# Swapping side chains on a nanobody against exodeoxyribonuclease 7

The target is the exodeoxyribonuclease 7 small subunit from a Dehalococcoidia bacterium.

Target sequence: MQEESKTDDEFKDLTFEQALEQLEETVRAMEAGELSLQETTALFERGMRLANYCGDVLSKAELKITQIQTAYGESPEPADAEPF

Starting nanobody, numbered sequentially along the chain: QVQLVESGGGSVQAGGSLRLSCAASGNTSLIFVIGWFRQAPGKEREGVAALLPAASSSYYADSVKGRFTVSLDNAKNTVYLQMNSLKPEDTALYYCAAATRLRGGLRLRLEDVDYWGQGTQVTVSA

Co-folded model of the target and the binder:
């Protein structure tokens, strides 16, 4: 019952670019080949949490873009849509 | 940003022990590696020990292996350096240091450091 918000708080002060950099450094550390299986598994878990955080930030940015388009009287378009 | 504040320095006789603390605050999720450097008068600042928090992986300079232990208390955002069997040559100003990235491998080098503490003095008398 008390497991929500843990990942939300962990990276809340990171910008998207900072979180992405941390994800890249985590991958580099795993690739260095100097860590035990247990240490590598711990880094992999952190990498998954960082990737999830990055995804959440992107989703919020998509929503914000739609809100800006609506506020200025433009027809909303999905951020992933491509016109002909 | 990250702030680092050291404490626990002091004077001790050879063979004694001290524990240094480094409290980290601010955007501590930026910290990829954190550790300790030291600088004796007239000498270059040198790495002592470092830890990758996410992996709980640590490494030590050869001169302190078996005597010093670095550890982390995640709840307090505090890194410790336990120094045992101290020698007069361990006398130095000890700095907490953190980096957001490493250039390669897993060693925290002087050029990788993004954040420094102000230092805490350790003096070991014969």
């Amino acid at each position: 019952m008390q497991e929500e918000s843990k990942t939300d708080d962990e990276f809340k002060d990171l910008t998207f670019e900072q979180a992405l950099e941390q994800l890249e450094e985590t991958v580099r550390a795993m690739e260095a080949g100097e860590l035990s299986l247990q240490e590598t598994t711990a880094l992999f878990e952190r990498g998954m949490r960082l990737a999830n955080y990055c995804g959440d930030v992107l989703s919020k940015a998509e929503l914000k873009i739609t809100q800006i388009q609506t506020a200025y009287g433009e027809s909303p378009e999905p951020a992933d849509a491509e016109p002909f | 940003q990250v702030q680092l504040v050291e404490s626990g320095g002091g004077s001790v006789q050879a063979g004694g022990s001290l524990r240094l603390s480094c409290a980290a605050s601010g955007n501590t999720s930026l910290i990829f590696v954190i550790g300790w450097f030291r600088q004796a008068p007239g000498k270059e600042r040198e790495g002592v020990a470092a830890l990758l928090p996410a992996a709980s992986s640590s490494y030590y300079a050869d001169s302190v292996k078996g005597r010093f232990t670095v550890s982390l208390d995640n709840a307090k955002n505090t890194v410790y350096l336990q120094m045992n069997s101290l020698k007069p040559e361990d006398t130095a100003l000890y700095y907490c240091a953190a980096a957001t990235r490493l250039r390669g491998g897993l060693r925290l080098r002087l050029e990788d450091v993004d954040y420094w503490g102000q230092g805490t003095q350790v003096t070991v008398s014969a």

Every structure and outcome here comes from computer prediction rather than laboratory measurement.

## 1. I31V, S57V and G105H

Combining I31V in CDR1, S57V in CDR2 and G105H in CDR3 weakens predicted binding. S57 hydrogen bonds to target E39, whereas valine, lacking a hydroxyl, only rests against it. Binder positions 31 and 105 make little or no contact either way. The lost bond may outweigh a new one from the binder's R103 backbone to target E25, but the swaps cannot be separated. The starting sequence remains the working design.

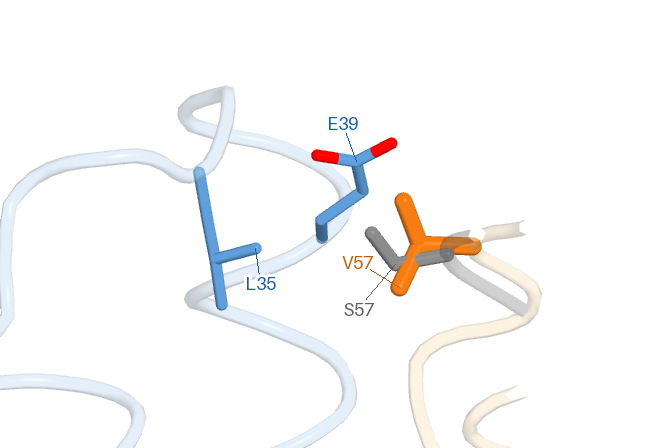
S57V near target L35 and E39, with the old side chain gray, the new one orange and target residues blue. Dashes in these pictures mark polar contacts in a single prediction; the text goes by what most predictions agree on, which may be fewer bonds.

## 2. S29Y

Predicted binding is weaker with S29Y in CDR1. The serine sits against target L14, hydrogen bonds to the backbone of target E10, and uses its own backbone to bond to target R46. With tyrosine, the nanobody cannot be placed reliably, perhaps because this spot has no room for a ring.

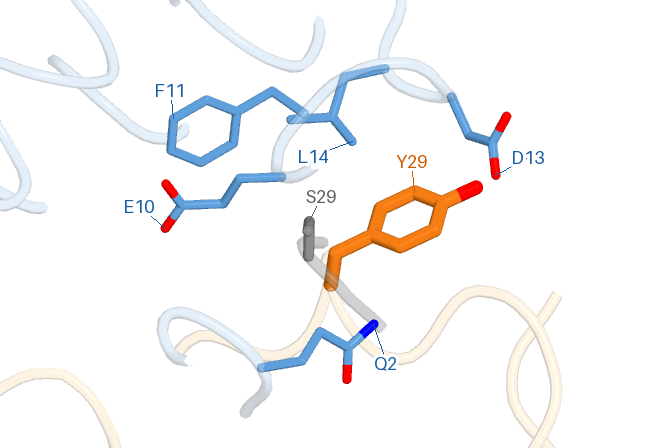
S29Y beside target E10, F11, D13 and L14.

## 3. S29G

S29G makes predicted binding stronger and enters the working design. Glycine gives up the serine's hydrogen bonds and only grazes target E10, L14, Q22 and R46, while binder N27 settles against target D13. Removing the side chain may let CDR1 fit the surface more comfortably.

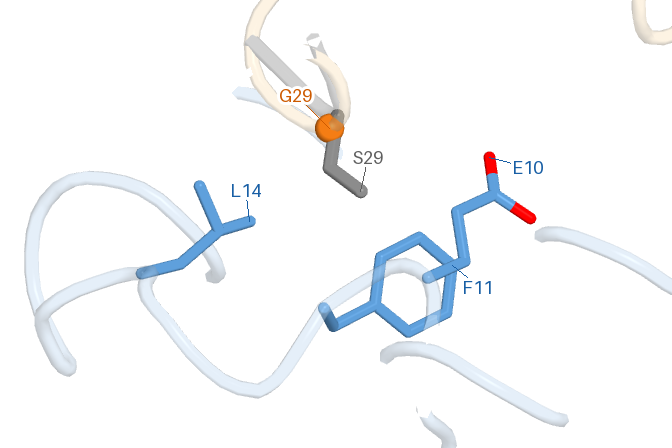
S29G with target E10, F11 and L14.

## 4. F32Y

With F32Y in CDR1, predicted binding is much weaker. The phenylalanine lies against E25, T26 and A29 on a target helix, while the variant has no dependable placement. Tyrosine adds just a hydroxyl, which may be crowded here or buried without a hydrogen bond partner.

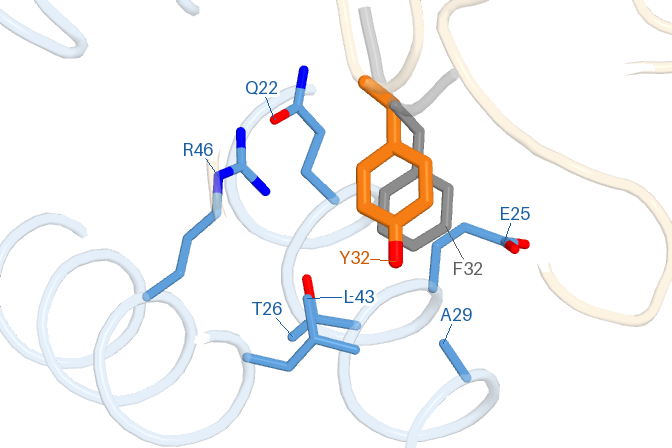
F32Y among target E25, T26, A29 and R46.

## 5. L30H, L102E and L106F

The variant carrying L30H in CDR1 with L102E and L106F in CDR3 has much weaker predicted binding. In the working design, L30 nestles against target L14 and Q18, the L102 backbone bonds to target E25, and L106 covers target A29, E34 and L35.

The new contacts are too uncertain to read. Histidine is more polar than leucine, glutamate adds negative charge near an acidic surface, and phenylalanine needs more space. Any of these could be responsible.

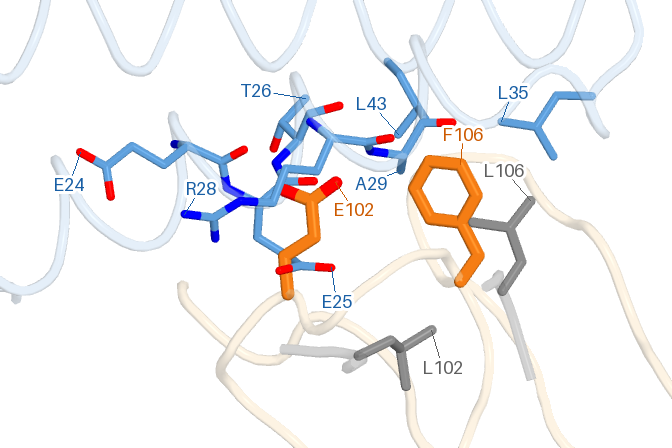
L106F and L102E laid onto the earlier design's pose, near target E25, A29 and L35.

## 6. N27Y, G29Y and S57R

Together, N27Y, G29Y and S57R sharply weaken predicted binding. They replace two hydrogen bonding residues: N27, which reaches the backbone of target D13, and S57, which reaches target E39. No convincing arrangement emerges for the variant. Tyrosine at binder position 29 is already unfavorable alone, but the other two bulky replacements may add to the cost.

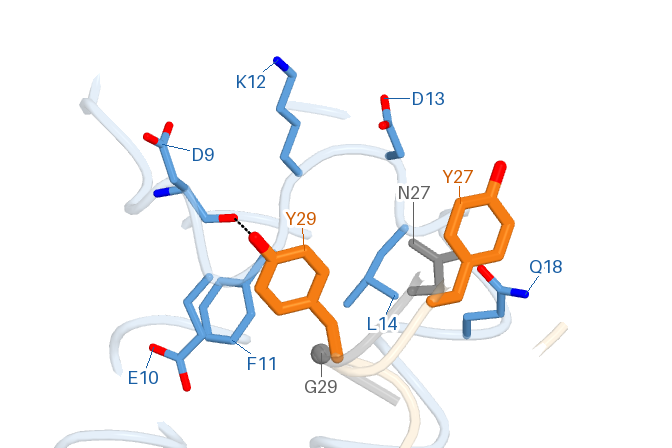
G29Y and N27Y near target E10, D13, L14 and Q18.

## 7. G29P, L102V and R103Y

Predicted binding weakens with G29P, L102V and R103Y. Proline gains contact with target L14 and a backbone hydrogen bond to target R46. In CDR3, valine keeps the backbone bond to target E25, and position 103 has no lasting contact before or after. These contacts do not explain the loss, though proline might stiffen CDR1 unhelpfully.

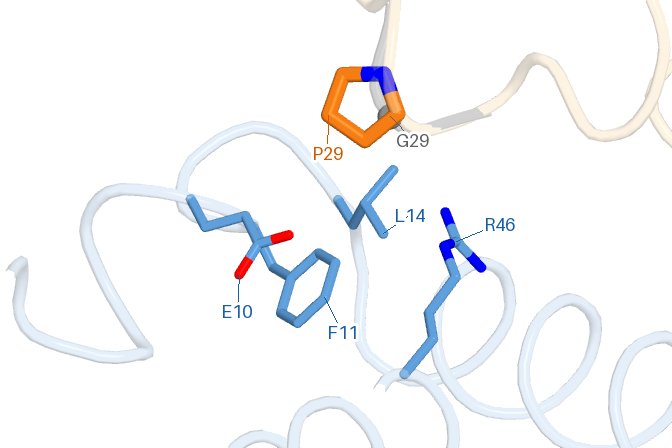
G29P with target E10, F11, L14 and R46.

## 8. F32L

F32L leaves predicted binding about the same. Where phenylalanine touches target E25, T26 and A29, leucine leans on target R46. Binder L102 picks up target A29, and the binder's G105 backbone bonds to target E34. In exchange, binder A55 loses target L43, and binder L106 loses target A29 and L35.

The gains and losses seem to cancel. S29G is still the only swap in the working design.

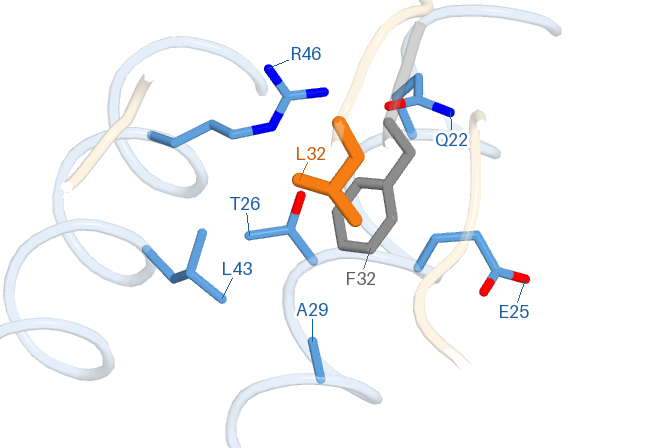
F32L among target E25, T26, A29 and R46.

## 9. N27Q, F32L and G104H

N27Q, F32L and G104H together give stronger predicted binding, and all three carry forward. Q27 keeps the asparagine's contacts with target D13 and adds a hydrogen bond to target Q18. L32 again turns to target R46, while H104 in CDR3 makes no lasting contact.

The nanobody also shifts. In CDR2, L52 now meets target E39, and both S57 and the A55 backbone hydrogen bond to target Q38. Binder A55 and L106 lose the same contacts as with F32L alone. Since that swap is neutral by itself, the new bond from Q27 is a plausible contributor, although this variant cannot establish that.

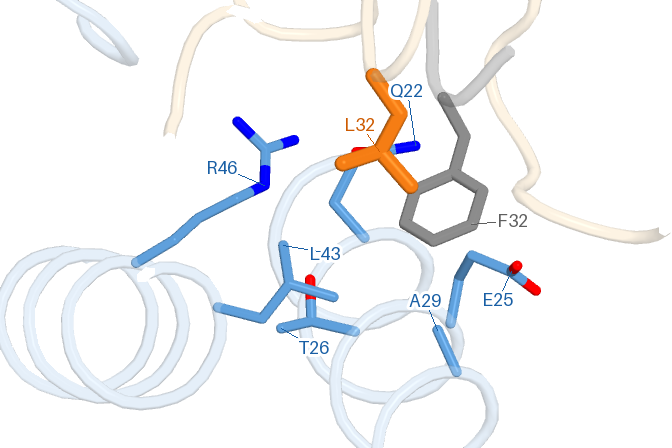
F32L with target Q22, E25, T26, A29, L43 and R46.

## 10. L110A

Predicted binding is essentially unchanged by L110A. Neither side chain at this CDR3 position stays in contact with the target, so trimming it apparently costs the interface little. The working design keeps leucine.

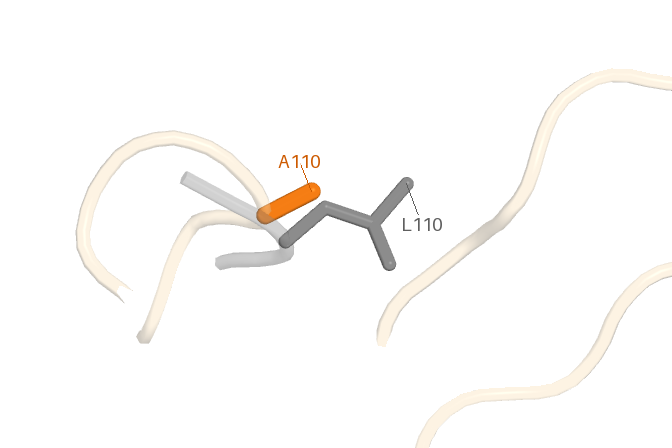
L110A, with no target residue close enough to draw.

## 11. Q27N

The swap Q27N weakens predicted binding, so glutamine stays. Asparagine still bonds to the backbone of target D13, but it loses the close packing there and the hydrogen bond to target Q18. This variant isolates position 27 and suggests that glutamine's extra methylene lets it span both target residues.

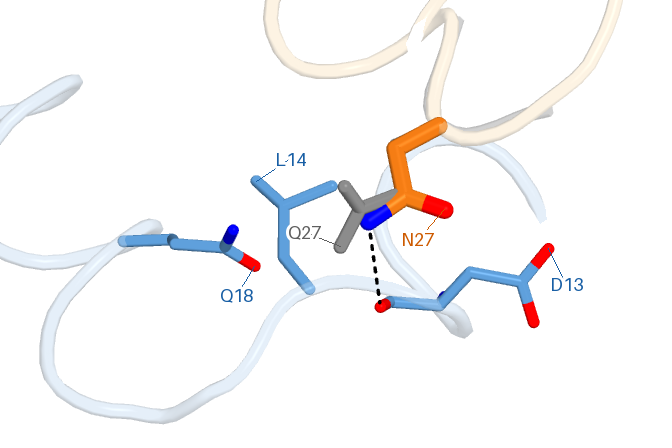
Q27N beside target D13, L14 and Q18.

## 12. G26R, R101F and L102R

Predicted binding is far weaker with G26R in CDR1 plus R101F and L102R in CDR3. Beforehand, G26 only brushes target D13, R101 lies along target E25, and L102 sits on target A29 and L35. The variant's position on the target is unresolved. Putting a charge on that hydrophobic patch may be costly, as may removing the arginine beside a glutamate, but neither is tested alone.

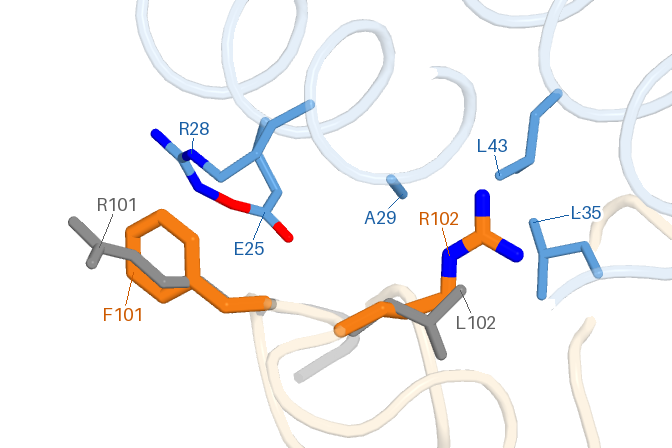
L102R and R101F laid onto the earlier design's pose, near target E25, R28, A29 and L35.

## 13. L32I, A55S and L106Q

L32I, A55S and L106Q leave predicted binding much weaker. In the working design, L32 contacts target R46, A55 touches target E39 while its backbone bonds to target Q38, and L106 only skims target E39.

There is no trustworthy structure for comparison. Isoleucine branches closer to the backbone and serine is larger than alanine, so either could disturb a close fit, while glutamine makes CDR3 more polar. Which matters most is unknown.

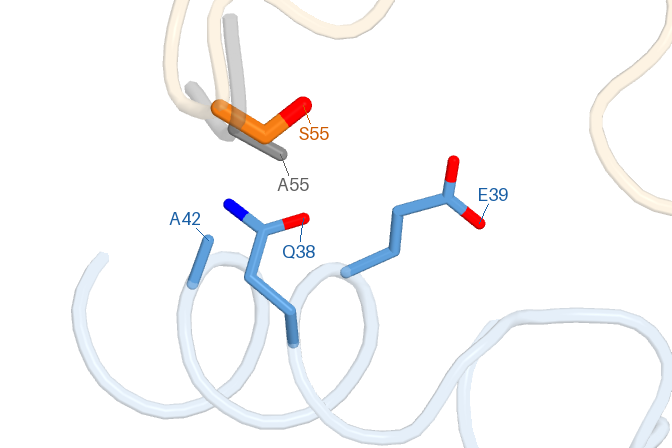
A55S laid onto the earlier design's pose, beside target Q38, E39 and A42.

## 14. V33I

With V33I in CDR1, predicted binding is stronger, and the swap joins the working design. Neither residue makes lasting contact with the target, so contacts offer no explanation. The extra carbon might improve packing within the nanobody and steady the loops.

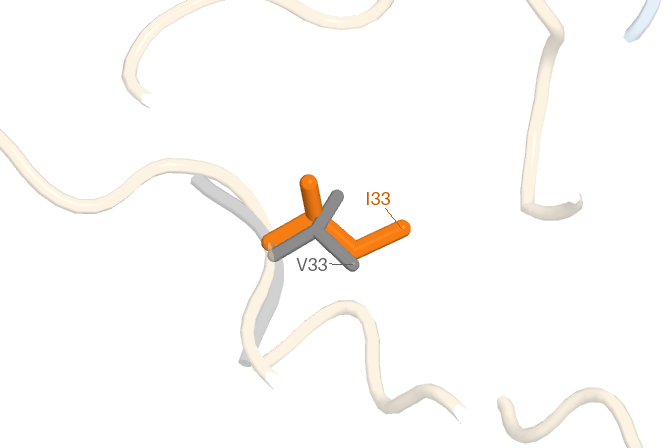
V33I, with no target residue near enough to show.

## 15. T100D

T100D in CDR3 gives weaker predicted binding and is dropped. Its backbone hydrogen bond to target Q22 survives, but binder S57 loses its bond to target Q38. Binder R101 no longer sits close to the like-charged target R28, which apparently does not compensate. Aspartate may be a poor match for a helix so rich in glutamates.

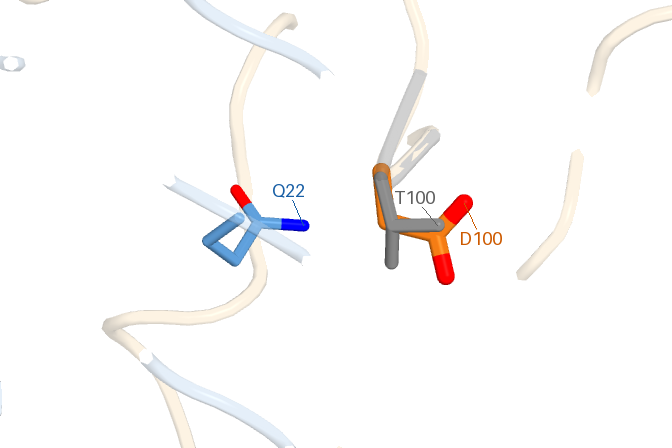
T100D next to target Q22.

## 16. L110A

Tried on the design containing I33, L110A makes no appreciable difference to predicted binding. The position remains out of steady contact with either side chain, and leucine is retained.

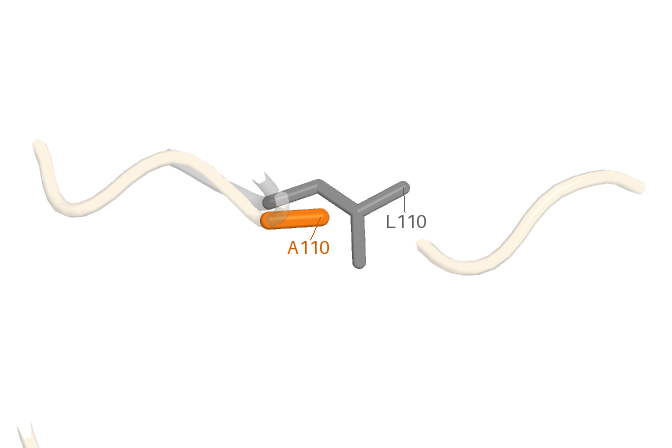
L110A, with no target residue within drawing range.

## The final design

The best design carries N27Q, S29G, F32L, V33I and G104H. Its predicted binding is much stronger than that of the starting nanobody, and its interface is modelled with moderate confidence.

Final sequence: QVQLVESGGGSVQAGGSLRLSCAASGQTGLILIIGWFRQAPGKEREGVAALLPAASSSYYADSVKGRFTVSLDNAKNTVYLQMNSLKPEDTALYYCAAATRLRHGLRLRLEDVDYWGQGTQVTVSA

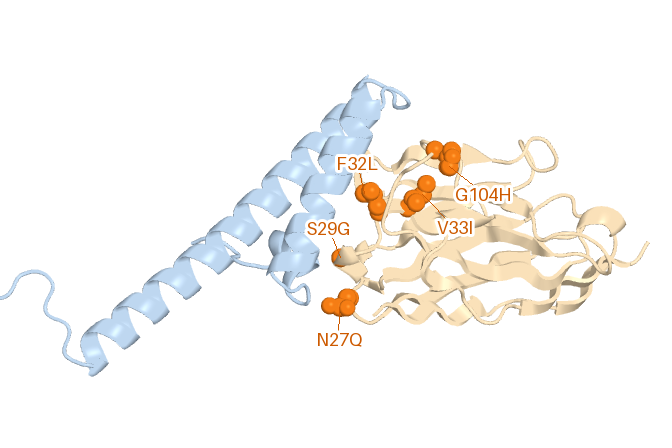
The final complex, with the target pale blue, the binder pale orange and side chains that differ from the start as orange spheres.

## What this target wants from a binder

The clearest predicted preferences lie in CDR1. Position 27 favors glutamine, long enough to reach both target D13 and Q18. Position 29 favors glycine, whose backbone bonds to target R46 in the final model. L30 supplies a hydrophobic side chain for target L14, and position 32 accepts leucine or phenylalanine. Isoleucine is preferred to valine at 33, probably for indirect reasons.

In CDR2, the favored designs hold target Q38 and E39 with L52, a small A55 and the hydroxyl-bearing S57. In CDR3, R101 lies against target E25 and the hydrophobic L102 covers target A29 and L35. The backbones of binder T100, L102 and G105 bond to target Q22, E25 and E34, respectively. Side chain preferences in these two loops are less certain, because most swaps there come in groups.

The predictions favor avoiding tyrosine at binder positions 29 and 32, the shorter asparagine at 27, and aspartate at 100. More tentatively, they argue against putting a charge at 102 or removing the hydroxyl at 57.